# Engineering a nanobody against a DUF2577 family protein

The target, a DUF2577 family protein from Eubacteriales: MNFLDIIKSSILHTISSIKFVETYIGEVIEEEFLKIKLDEKLFITEDEIIKTSSFNEPIKKGTKLFMIRESGGQRFFIIDTIVDN

The starting binder, a 126-residue nanobody: QVQLQESGGGLVQAGGSLRLSCAASERIDSPAAMGWFRQGPGKEREFAAAIIMLIDKTYYADSVKGRFTISRDNDKNTVYLQMNSLKPDDTAVYYCAAAEFIELSGVYELESYDYWGQGTQVTVSS

Structure prediction before any mutation:
Amino acid sequence: MNFLDIIKSSILHTISSIKFVETYIGEVIEEEFLKIKLDEKLFITEDEIIKTSSFNEPIKKGTKLFMIRESGGQRFFIIDTIVDN
Amino acid sequence: QVQLQESGGGLVQAGGSLRLSCAASERIDSPAAMGWFRQGPGKEREFAAAIIMLIDKTYYADSVKGRFTISRDNDKNTVYLQMNSLKPDDTAVYYCAAAEFIELSGVYELESYDYWGQGTQVTVSS
Repeated sequence: MNFLDIIKSSILHTISSIKFVETYIGEVIEEEFLKIKLDEKLFITEDEIIKTSSFNEPIKKGTKLFMIRESGGQRFFIIDTIVDN
Repeated sequence: QVQLQESGGGLVQAGGSLRLSCAASERIDSPAAMGWFRQGPGKEREFAAAIIMLIDKTYYADSVKGRFTISRDNDKNTVYLQMNSLKPDDTAVYYCAAAEFIELSGVYELESYDYWGQGTQVTVSS
């Protein structure tokens, strides 16, 4: 085991103890029972979604949402809608 | 299309460990989710563990939580199930499964997975 391997291992241990915030652009694909596409292959529903009390935008099919998740977390927070010009 | 092949099963004494591997014909990140299900003698196939590729989130059945660890090798088309502290009740055929598309609320459901391996036998003796 060389010096670089020891440093890499220490960095990985330190990083694994730190919580990161990950960002996502989601698209609403169902309105009544809210369903959001995070990727071409990954979908979430209301069980995984948290809205802020100040978020009162209408959620229509096709709406783009700026969302965040803490690394390792189970819940996605809606921050705001994304407006297309 | 994803083709799945399990390996690493066998006979092990209670308290022992095994590591199962599942090789995919496509890159691991091509399926939305990969997981492990198991079927014990006279029982229905049940969820054991899964990983969601895009968000690197792992899920476990309560019966294996803390003892089993699902992981993947970024340099290989392989997903692993590390099984520690094995019990006779863990005796089952273990199936690798993959979902092309996944809804997170359905990660535990057999019906969410499109592709299945042939299975590998794990037998845990007293």

Residues are numbered sequentially along each chain, not by an antibody scheme. All structures and binding outcomes here are computed, with no affinity measurements behind them.

The site centres on the target's Glu40–Lys41 loop and the following strand, Leu42 to Thr45. The binder's CDR3 runs alongside, with Ile102 hydrogen-bonding backbone to backbone with target Lys41 and Phe43, and Leu104 with Phe43. CDR1 touches target Lys41, while CDR2 reaches target Tyr24, Asp39, Leu42, Arg69 and the loop from Gly72 to Gln74.

Each candidate is made from, and compared with, the best design so far, called the working design.

## Candidate 1

With isoleucine 102 changed to glycine and glutamate 103 to aspartate, the binder is predicted to bind far worse. No reliable docked position emerges. In the working design, Ile102 pairs with the target strand and Glu103 forms a salt bridge with target Lys35. Glycine may loosen that pairing and aspartate shortens the acid's reach, but their effects cannot be separated.

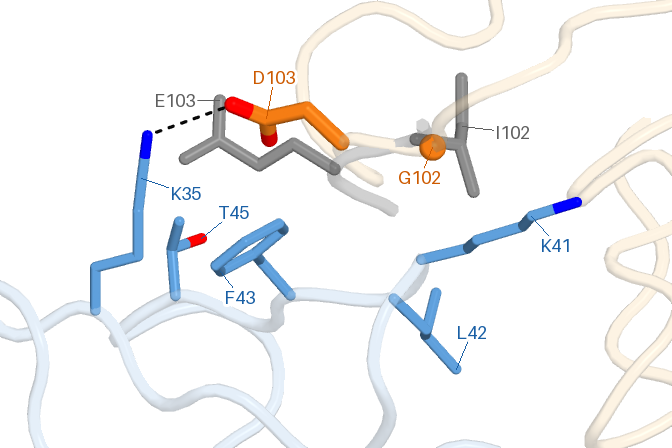
Positions 102 (glycine) and 103 (aspartate) near target Lys35, Lys41 and Phe43, with old side chains gray, new ones orange and target residues blue. Throughout, dashed lines are the polar contacts of just the one model drawn; the discussion ignores those that don't recur across predictions.

## Candidate 2

Mutating phenylalanine 101 to arginine is a predicted improvement for binding. The CDR3 phenylalanine lay against target Glu40, Lys41 and Phe43. Arginine still rests on the last two and adds a hydrogen bond to the Glu40 backbone, while binder Asp29 gains a backbone hydrogen bond to Lys41. This loop edge seems to suit a long side chain with a polar tip. Arg101 enters the working design.

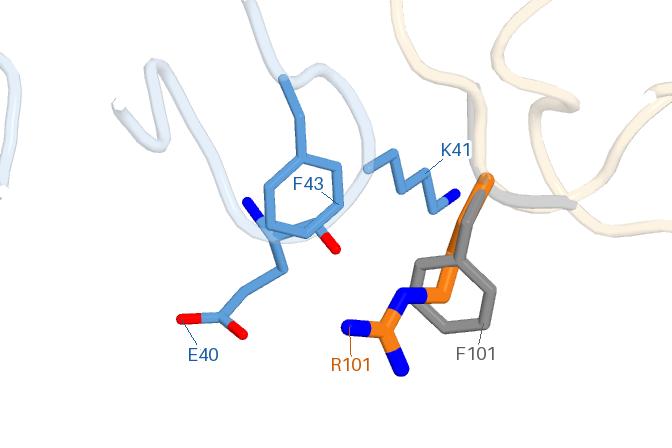
Phenylalanine 101 to arginine, beside target Glu40, Lys41 and Phe43.

## Candidate 3

The variant combining alanine 32 to histidine, arginine 101 to histidine and isoleucine 102 to methionine has sharply decreased predicted affinity. The model cannot place it with confidence. All three original residues touch target Lys41, so crowding there is possible, though no single mutation can be blamed.

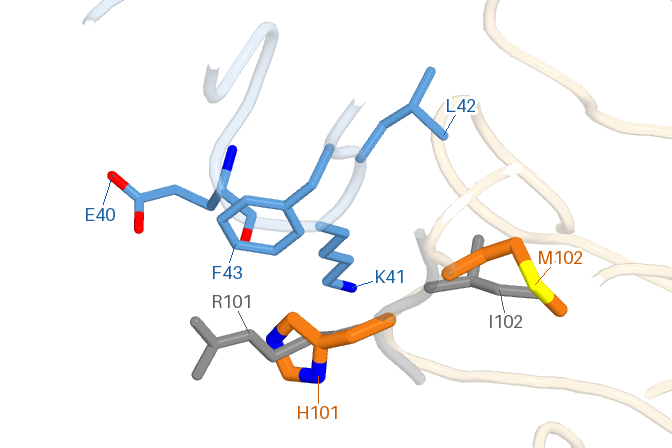
Arginine 101 to histidine and isoleucine 102 to methionine, near target Glu40 to Phe43.

## Candidate 4

If we change lysine 57 to leucine, arginine 101 to glutamate and glutamate 109 to proline, predicted binding stays about level. In CDR2, Leu57 gives up lysine's hydrogen bond to the target Gly72 backbone and lies against Gly73 and Gln74. Glu101 loses the bond to target Glu40 but still rests on Lys41 and Phe43. Position 109 has no lasting target contact either way. Gains and losses may cancel, and the working design is unchanged.

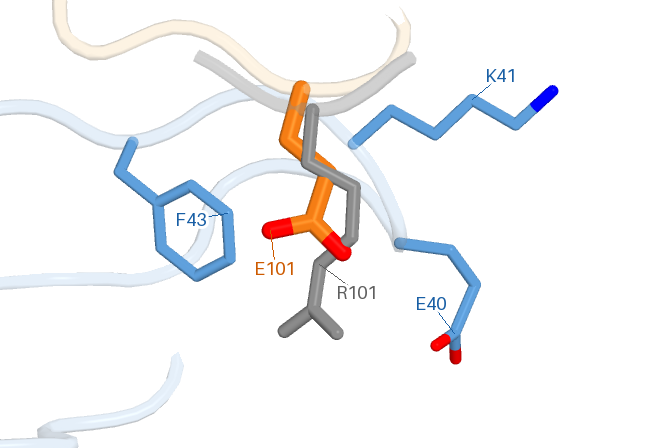
Arginine 101 to glutamate, beside target Glu40, Lys41 and Phe43.

## Candidate 5

Carrying proline 31 to leucine, leucine 54 to arginine and arginine 101 to glutamine, the binder is expected to bind more strongly. In CDR2, Arg54 preserves leucine's packing on target Asp39 and Leu42, reaches Tyr24 and forms a salt bridge with Asp39. Gln101 reproduces arginine's contacts without a charge, and Leu31 only grazes target Lys41. The salt bridge is a plausible source of the gain, although it is not tested alone. All three mutations are carried forward.

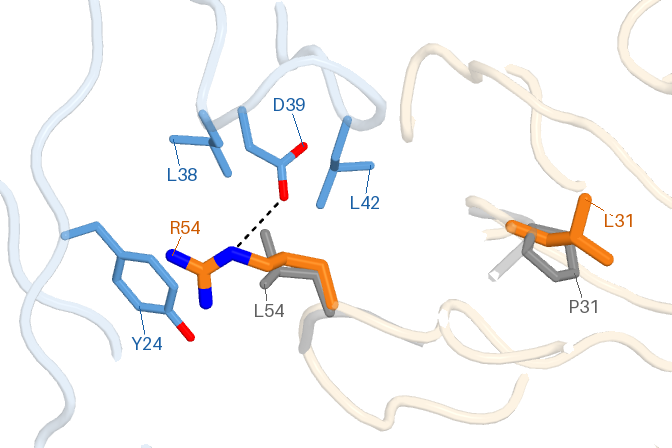
Leucine 54 to arginine and proline 31 to leucine, with target Tyr24, Asp39 and Leu42.

## Candidate 6

With tyrosine 59 changed to phenylalanine, glutamate 103 to aspartate and serine 105 to aspartate, modelled binding is far worse. Lacking the hydroxyl, Phe59 loses both the hydrogen bond and the packing with target Gln74. Asp103 retains the salt bridge to target Lys35. Ser105 had a backbone hydrogen bond to target Glu48; Asp105 bonds to Thr45 instead and brings negative charge close to Asp47 and Glu48. Repulsion and the lost Gln74 contact may both contribute.

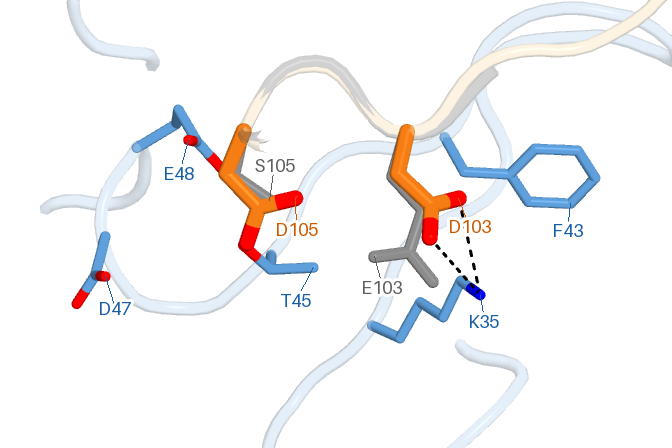
Serine 105 and glutamate 103 each to aspartate, near target Lys35, Thr45, Asp47 and Glu48.

## Candidate 7

Introducing isoleucine 55 to aspartate and glutamate 103 to tyrosine is a large predicted setback. Asp55 gains a salt bridge with target Arg69 but loses isoleucine's packing on Tyr24 and Arg69, along with its backbone hydrogen bond. Tyr103 trades the salt bridge to target Lys35 for a hydrogen bond and spreads over Phe43 and Thr45. The new contacts may not repay the loss of nonpolar packing at 55.

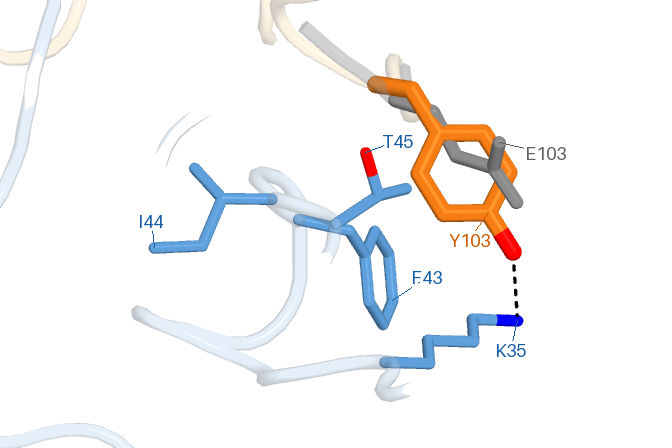
Glutamate 103 to tyrosine, beside target Lys35, Phe43 and Thr45.

## Candidate 8

For the variant with serine 30 to aspartate, glutamine 101 to threonine and isoleucine 102 to tyrosine, computed affinity falls steeply. No dependable complex is found, leaving no new contacts to interpret. The original residues all hydrogen-bond to the target's Glu40–Lys41 loop. As in candidates 1 and 3, Ile102 is replaced, which suggests that its side chain supports the strand pairing, although other mutations always accompany the change.

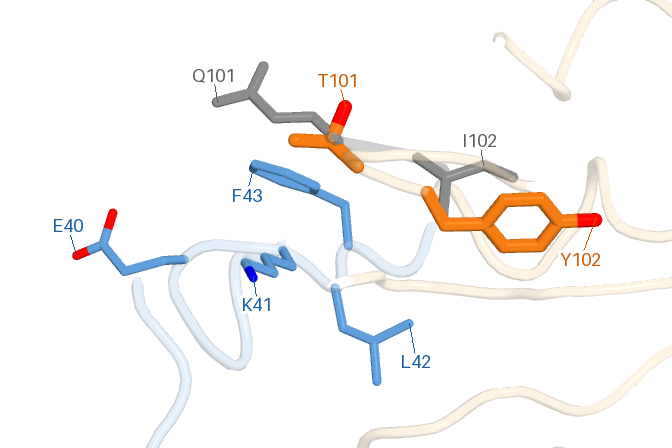
Glutamine 101 to threonine and isoleucine 102 to tyrosine, near target Glu40 to Phe43.

## Candidate 9

If we mutate glutamate 103 to threonine, predicted binding stays put. The salt bridge to target Lys35 disappears, and threonine leans on Phe43 instead. The bridge therefore seems dispensable, perhaps because exposed ion pairs compete with water and threonine suits an extended backbone. The working design keeps glutamate.

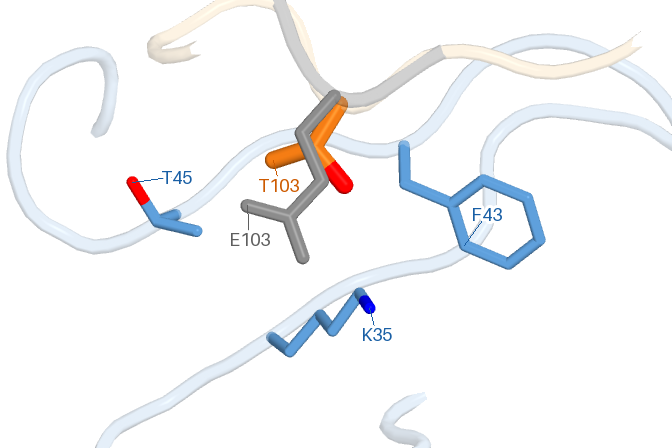
Glutamate 103 to threonine, beside target Lys35, Phe43 and Thr45.

## Candidate 10

With glutamate 109 mutated to proline, the binder is expected to bind less strongly. Neither residue holds a contact with the target, so the interface offers no explanation. Proline may alter the shape of CDR3, although candidate 4 carried it among other mutations with no net loss.

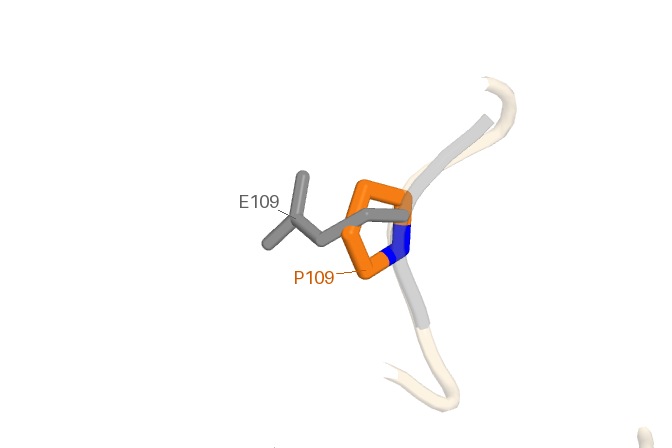
Glutamate 109 to proline, with no target residue close enough to be drawn.

## Candidate 11

Bearing leucine 31 to threonine, alanine 32 to proline and isoleucine 55 to valine, the binder is predicted to bind far worse. Thr31 loses a marginal contact with target Lys41, which Pro32 still touches. Val55 keeps target Tyr24 and the backbone bond to Arg69, but packs against Phe76 in place of Arg69. Binder Arg54 shifts toward target Leu38, and binder Lys57 exchanges its Gly72 bond for a salt bridge with Glu48. This rearrangement suggests a disturbed CDR2 fit, without identifying the cause.

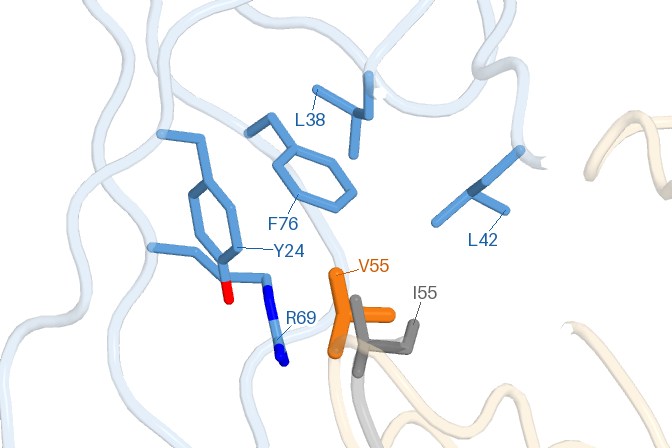
Isoleucine 55 to valine, among target Tyr24, Leu42, Arg69 and Phe76.

## Candidate 12

On its own, lysine 57 to leucine is predicted to be a neutral change. Leucine forfeits the hydrogen bond to target Gly72 but covers Gly72, Gly73 and Gln74. Glycines leave the backbone exposed, so a nonpolar side chain can lie close against it. That packing apparently just offsets the loss, and the mutation is not adopted.

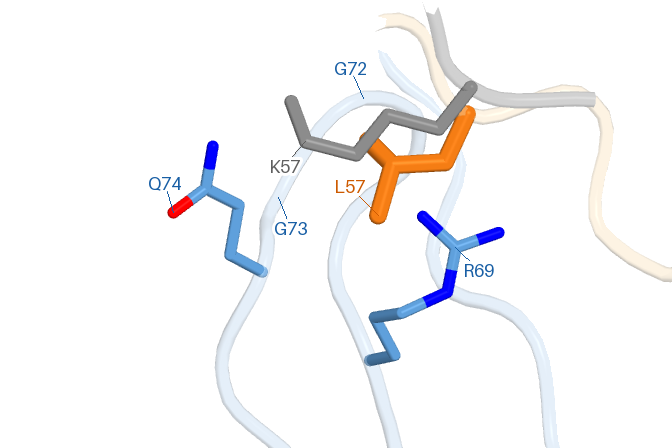
Lysine 57 to leucine, against target Gly72, Gly73 and Gln74.

## Candidate 13

The variant with isoleucine 55 to valine and leucine 104 to isoleucine shows decreased predicted affinity. Both positions keep their partners, and Ile104 adds target Phe76 to Leu42, Ile44 and Glu48, while binder Arg54 loses its packing on target Asp39. These contacts explain little. Valine's smaller size or isoleucine's earlier branch point may give a poorer fit.

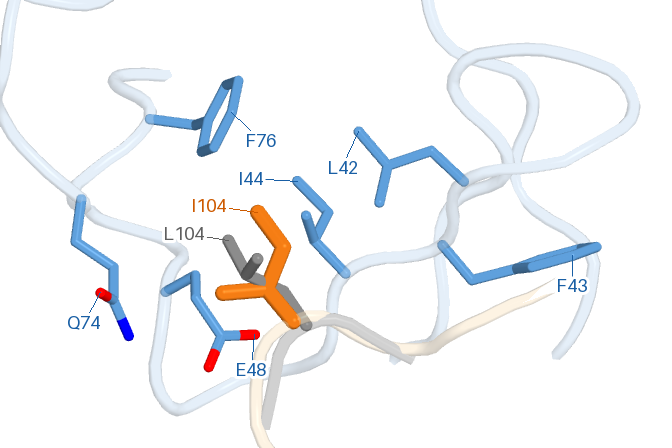
Leucine 104 to isoleucine, among target Leu42, Ile44, Glu48 and Phe76.

## Candidate 14

If we change lysine 57 to leucine, glutamine 101 to lysine and glutamate 109 to leucine, modelled binding holds roughly steady. Leu57 again covers target Gly72 to Gln74, and position 109 stays clear of the target. Lys101 loses the bond to target Glu40 while resting on Lys41 and Phe43. As in candidate 4, that bond appears optional in a combination. None of the mutations is kept.

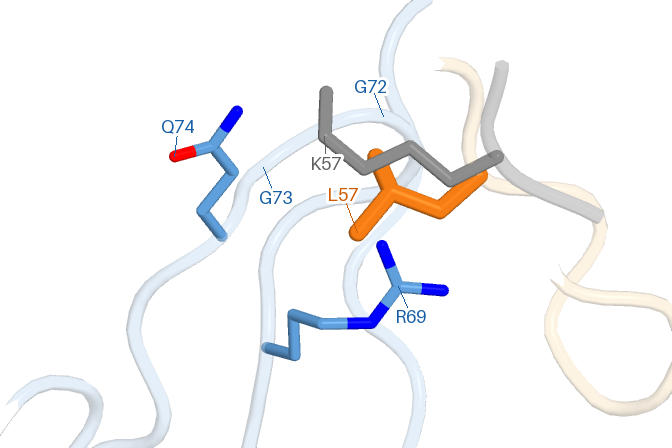
Lysine 57 to leucine, near target Arg69 and Gly72 to Gln74.

## Candidate 15

Given lysine 57 to glutamine and glutamate 100 to leucine, the binder is expected to bind about as strongly. Gln57 hydrogen-bonds to target Arg69 instead of the Gly72 backbone and packs against Gly72, apparently an even exchange. Position 100 only brushes target Lys41 with either side chain. The working design stands.

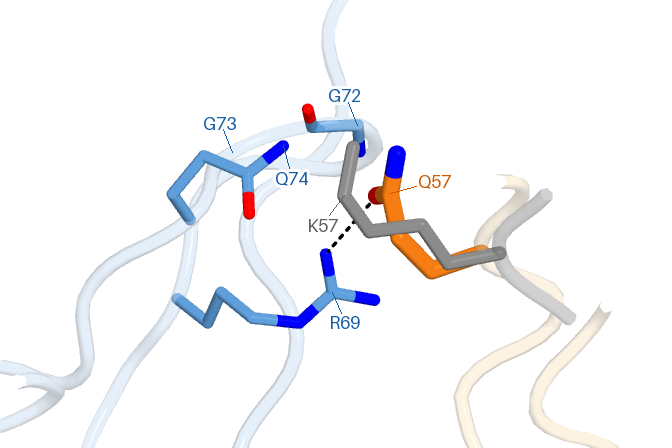
Lysine 57 to glutamine, beside target Arg69 and Gly72.

## Candidate 16

With lysine 57 changed to leucine and glutamate 103 to threonine, the binder is predicted to bind better. Leu57 covers target Gly72 to Gln74, and Thr103 rests on Phe43, giving up the Gly72 hydrogen bond and Lys35 salt bridge. Elsewhere, binder Ile55 gains target Leu42, binder Leu104 gains Phe76, and binder Arg54 leaves Tyr24 while bonding to the Leu38 backbone.

Each mutation was neutral alone. Two modest benefits may add up, or the pair may let the loops settle together. Both join the working design.

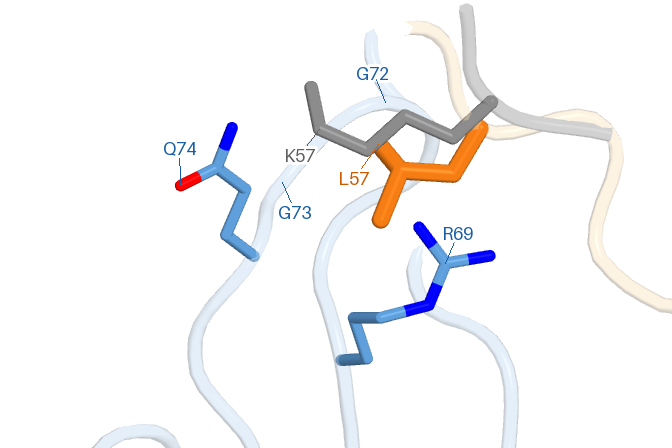
Lysine 57 to leucine, alongside target Gly72, Gly73 and Gln74.

## Candidate 17

Introducing alanine 32 to glycine and glycine 106 to glutamate is neutral for predicted binding. Without its methyl group, position 32 scarcely reaches target Lys41, but binder Arg54 now packs against that lysine and binder Glu100 forms a salt bridge with it, perhaps compensating. Position 106 makes no lasting target contact before or after. Neither mutation is retained.

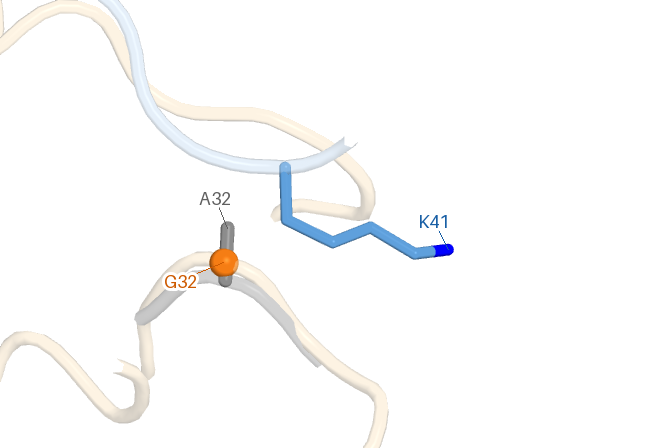
Alanine 32 to glycine, beside target Lys41.

## Candidate 18

In the variant with threonine 103 to serine and leucine 104 to isoleucine, computed affinity is greatly decreased. Ser103 still touches target Phe43, and Ile104 keeps its backbone pairing there. However, both Ile104 and binder Ile55 lose target Leu42. Poorer packing around that leucine is a plausible cost, though serine's weaker preference for strands may contribute.

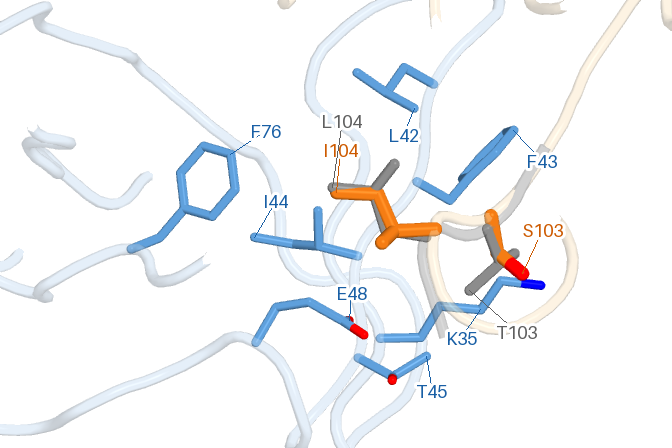
Leucine 104 to isoleucine and threonine 103 to serine, near target Leu42, Phe43, Ile44 and Phe76.

## Candidate 19

If we change leucine 31 to tryptophan, leucine 57 to phenylalanine and leucine 104 to valine, predicted binding drops sharply. Trp31 loses the slight contact with target Lys41, while Phe57 extends its packing to target Arg69. The shorter Val104 keeps its backbone pairing but no longer reaches target Leu42 or Phe76, and binder Gln101 loses its bond to Glu40. Every candidate replacing Leu104 fares worse, suggesting that leucine's shape matters, although none changes it alone.

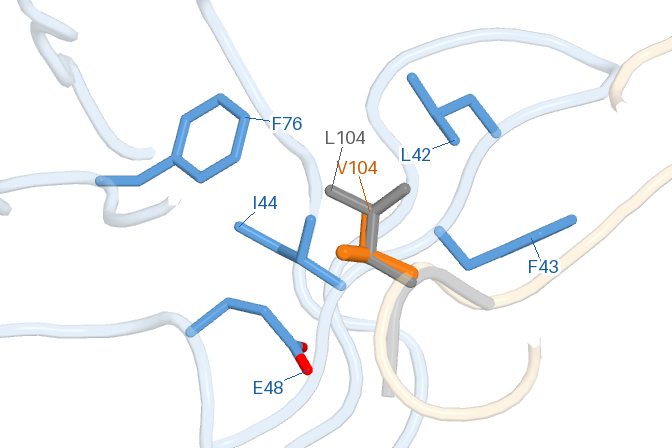
Leucine 104 to valine, among target Leu42, Ile44, Glu48 and Phe76.

## The resulting design

The best design overall is candidate 16: QVQLQESGGGLVQAGGSLRLSCAASERIDSLAAMGWFRQGPGKEREFAAAIIMRIDLTYYADSVKGRFTISRDNDKNTVYLQMNSLKPDDTAVYYCAAAEQITLSGVYELESYDYWGQGTQVTVSS

It differs from the start by proline 31 to leucine, leucine 54 to arginine, lysine 57 to leucine, phenylalanine 101 to glutamine and glutamate 103 to threonine. It is predicted to bind far better than the starting nanobody, with moderate confidence in the modelled interface.

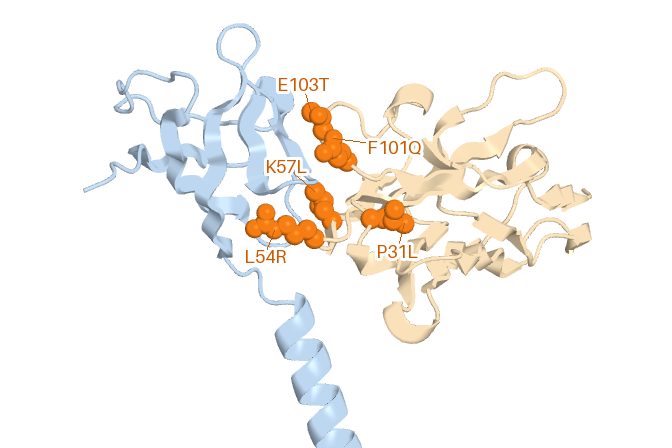
The whole final complex, with the target pale blue, the binder pale orange and side chains that differ from the start as orange spheres.

## What this target wants from a binder

The predictions favor a CDR3 that pairs with the target backbone at Lys41 and Phe43, using Ile102 and Leu104. The side chain of binder Leu104 fills the surface formed by target Leu42, Ile44, Glu48 and Phe76. Binder position 101 suits a long polar residue, such as glutamine or arginine, that lies across target Lys41 and Phe43 and reaches the Glu40 backbone.

In CDR2, the favored residues are arginine at 54 opposite target Asp39, isoleucine at 55 against Tyr24, Leu42 and Arg69, and tyrosine at 59 beside Gln74. Binder position 57 is tolerant, and leucine there helps when paired with threonine at 103.

The predictions argue against proline at binder position 109. Judging only from combined mutations, they also discourage replacing Ile102, putting isoleucine or valine at 104, shrinking or charging Ile55, and placing an acid at 105 near target Asp47 and Glu48. Extra salt bridges do not reliably help, and the favored designs preserve both the backbone pairing and the nonpolar packing around target Leu42.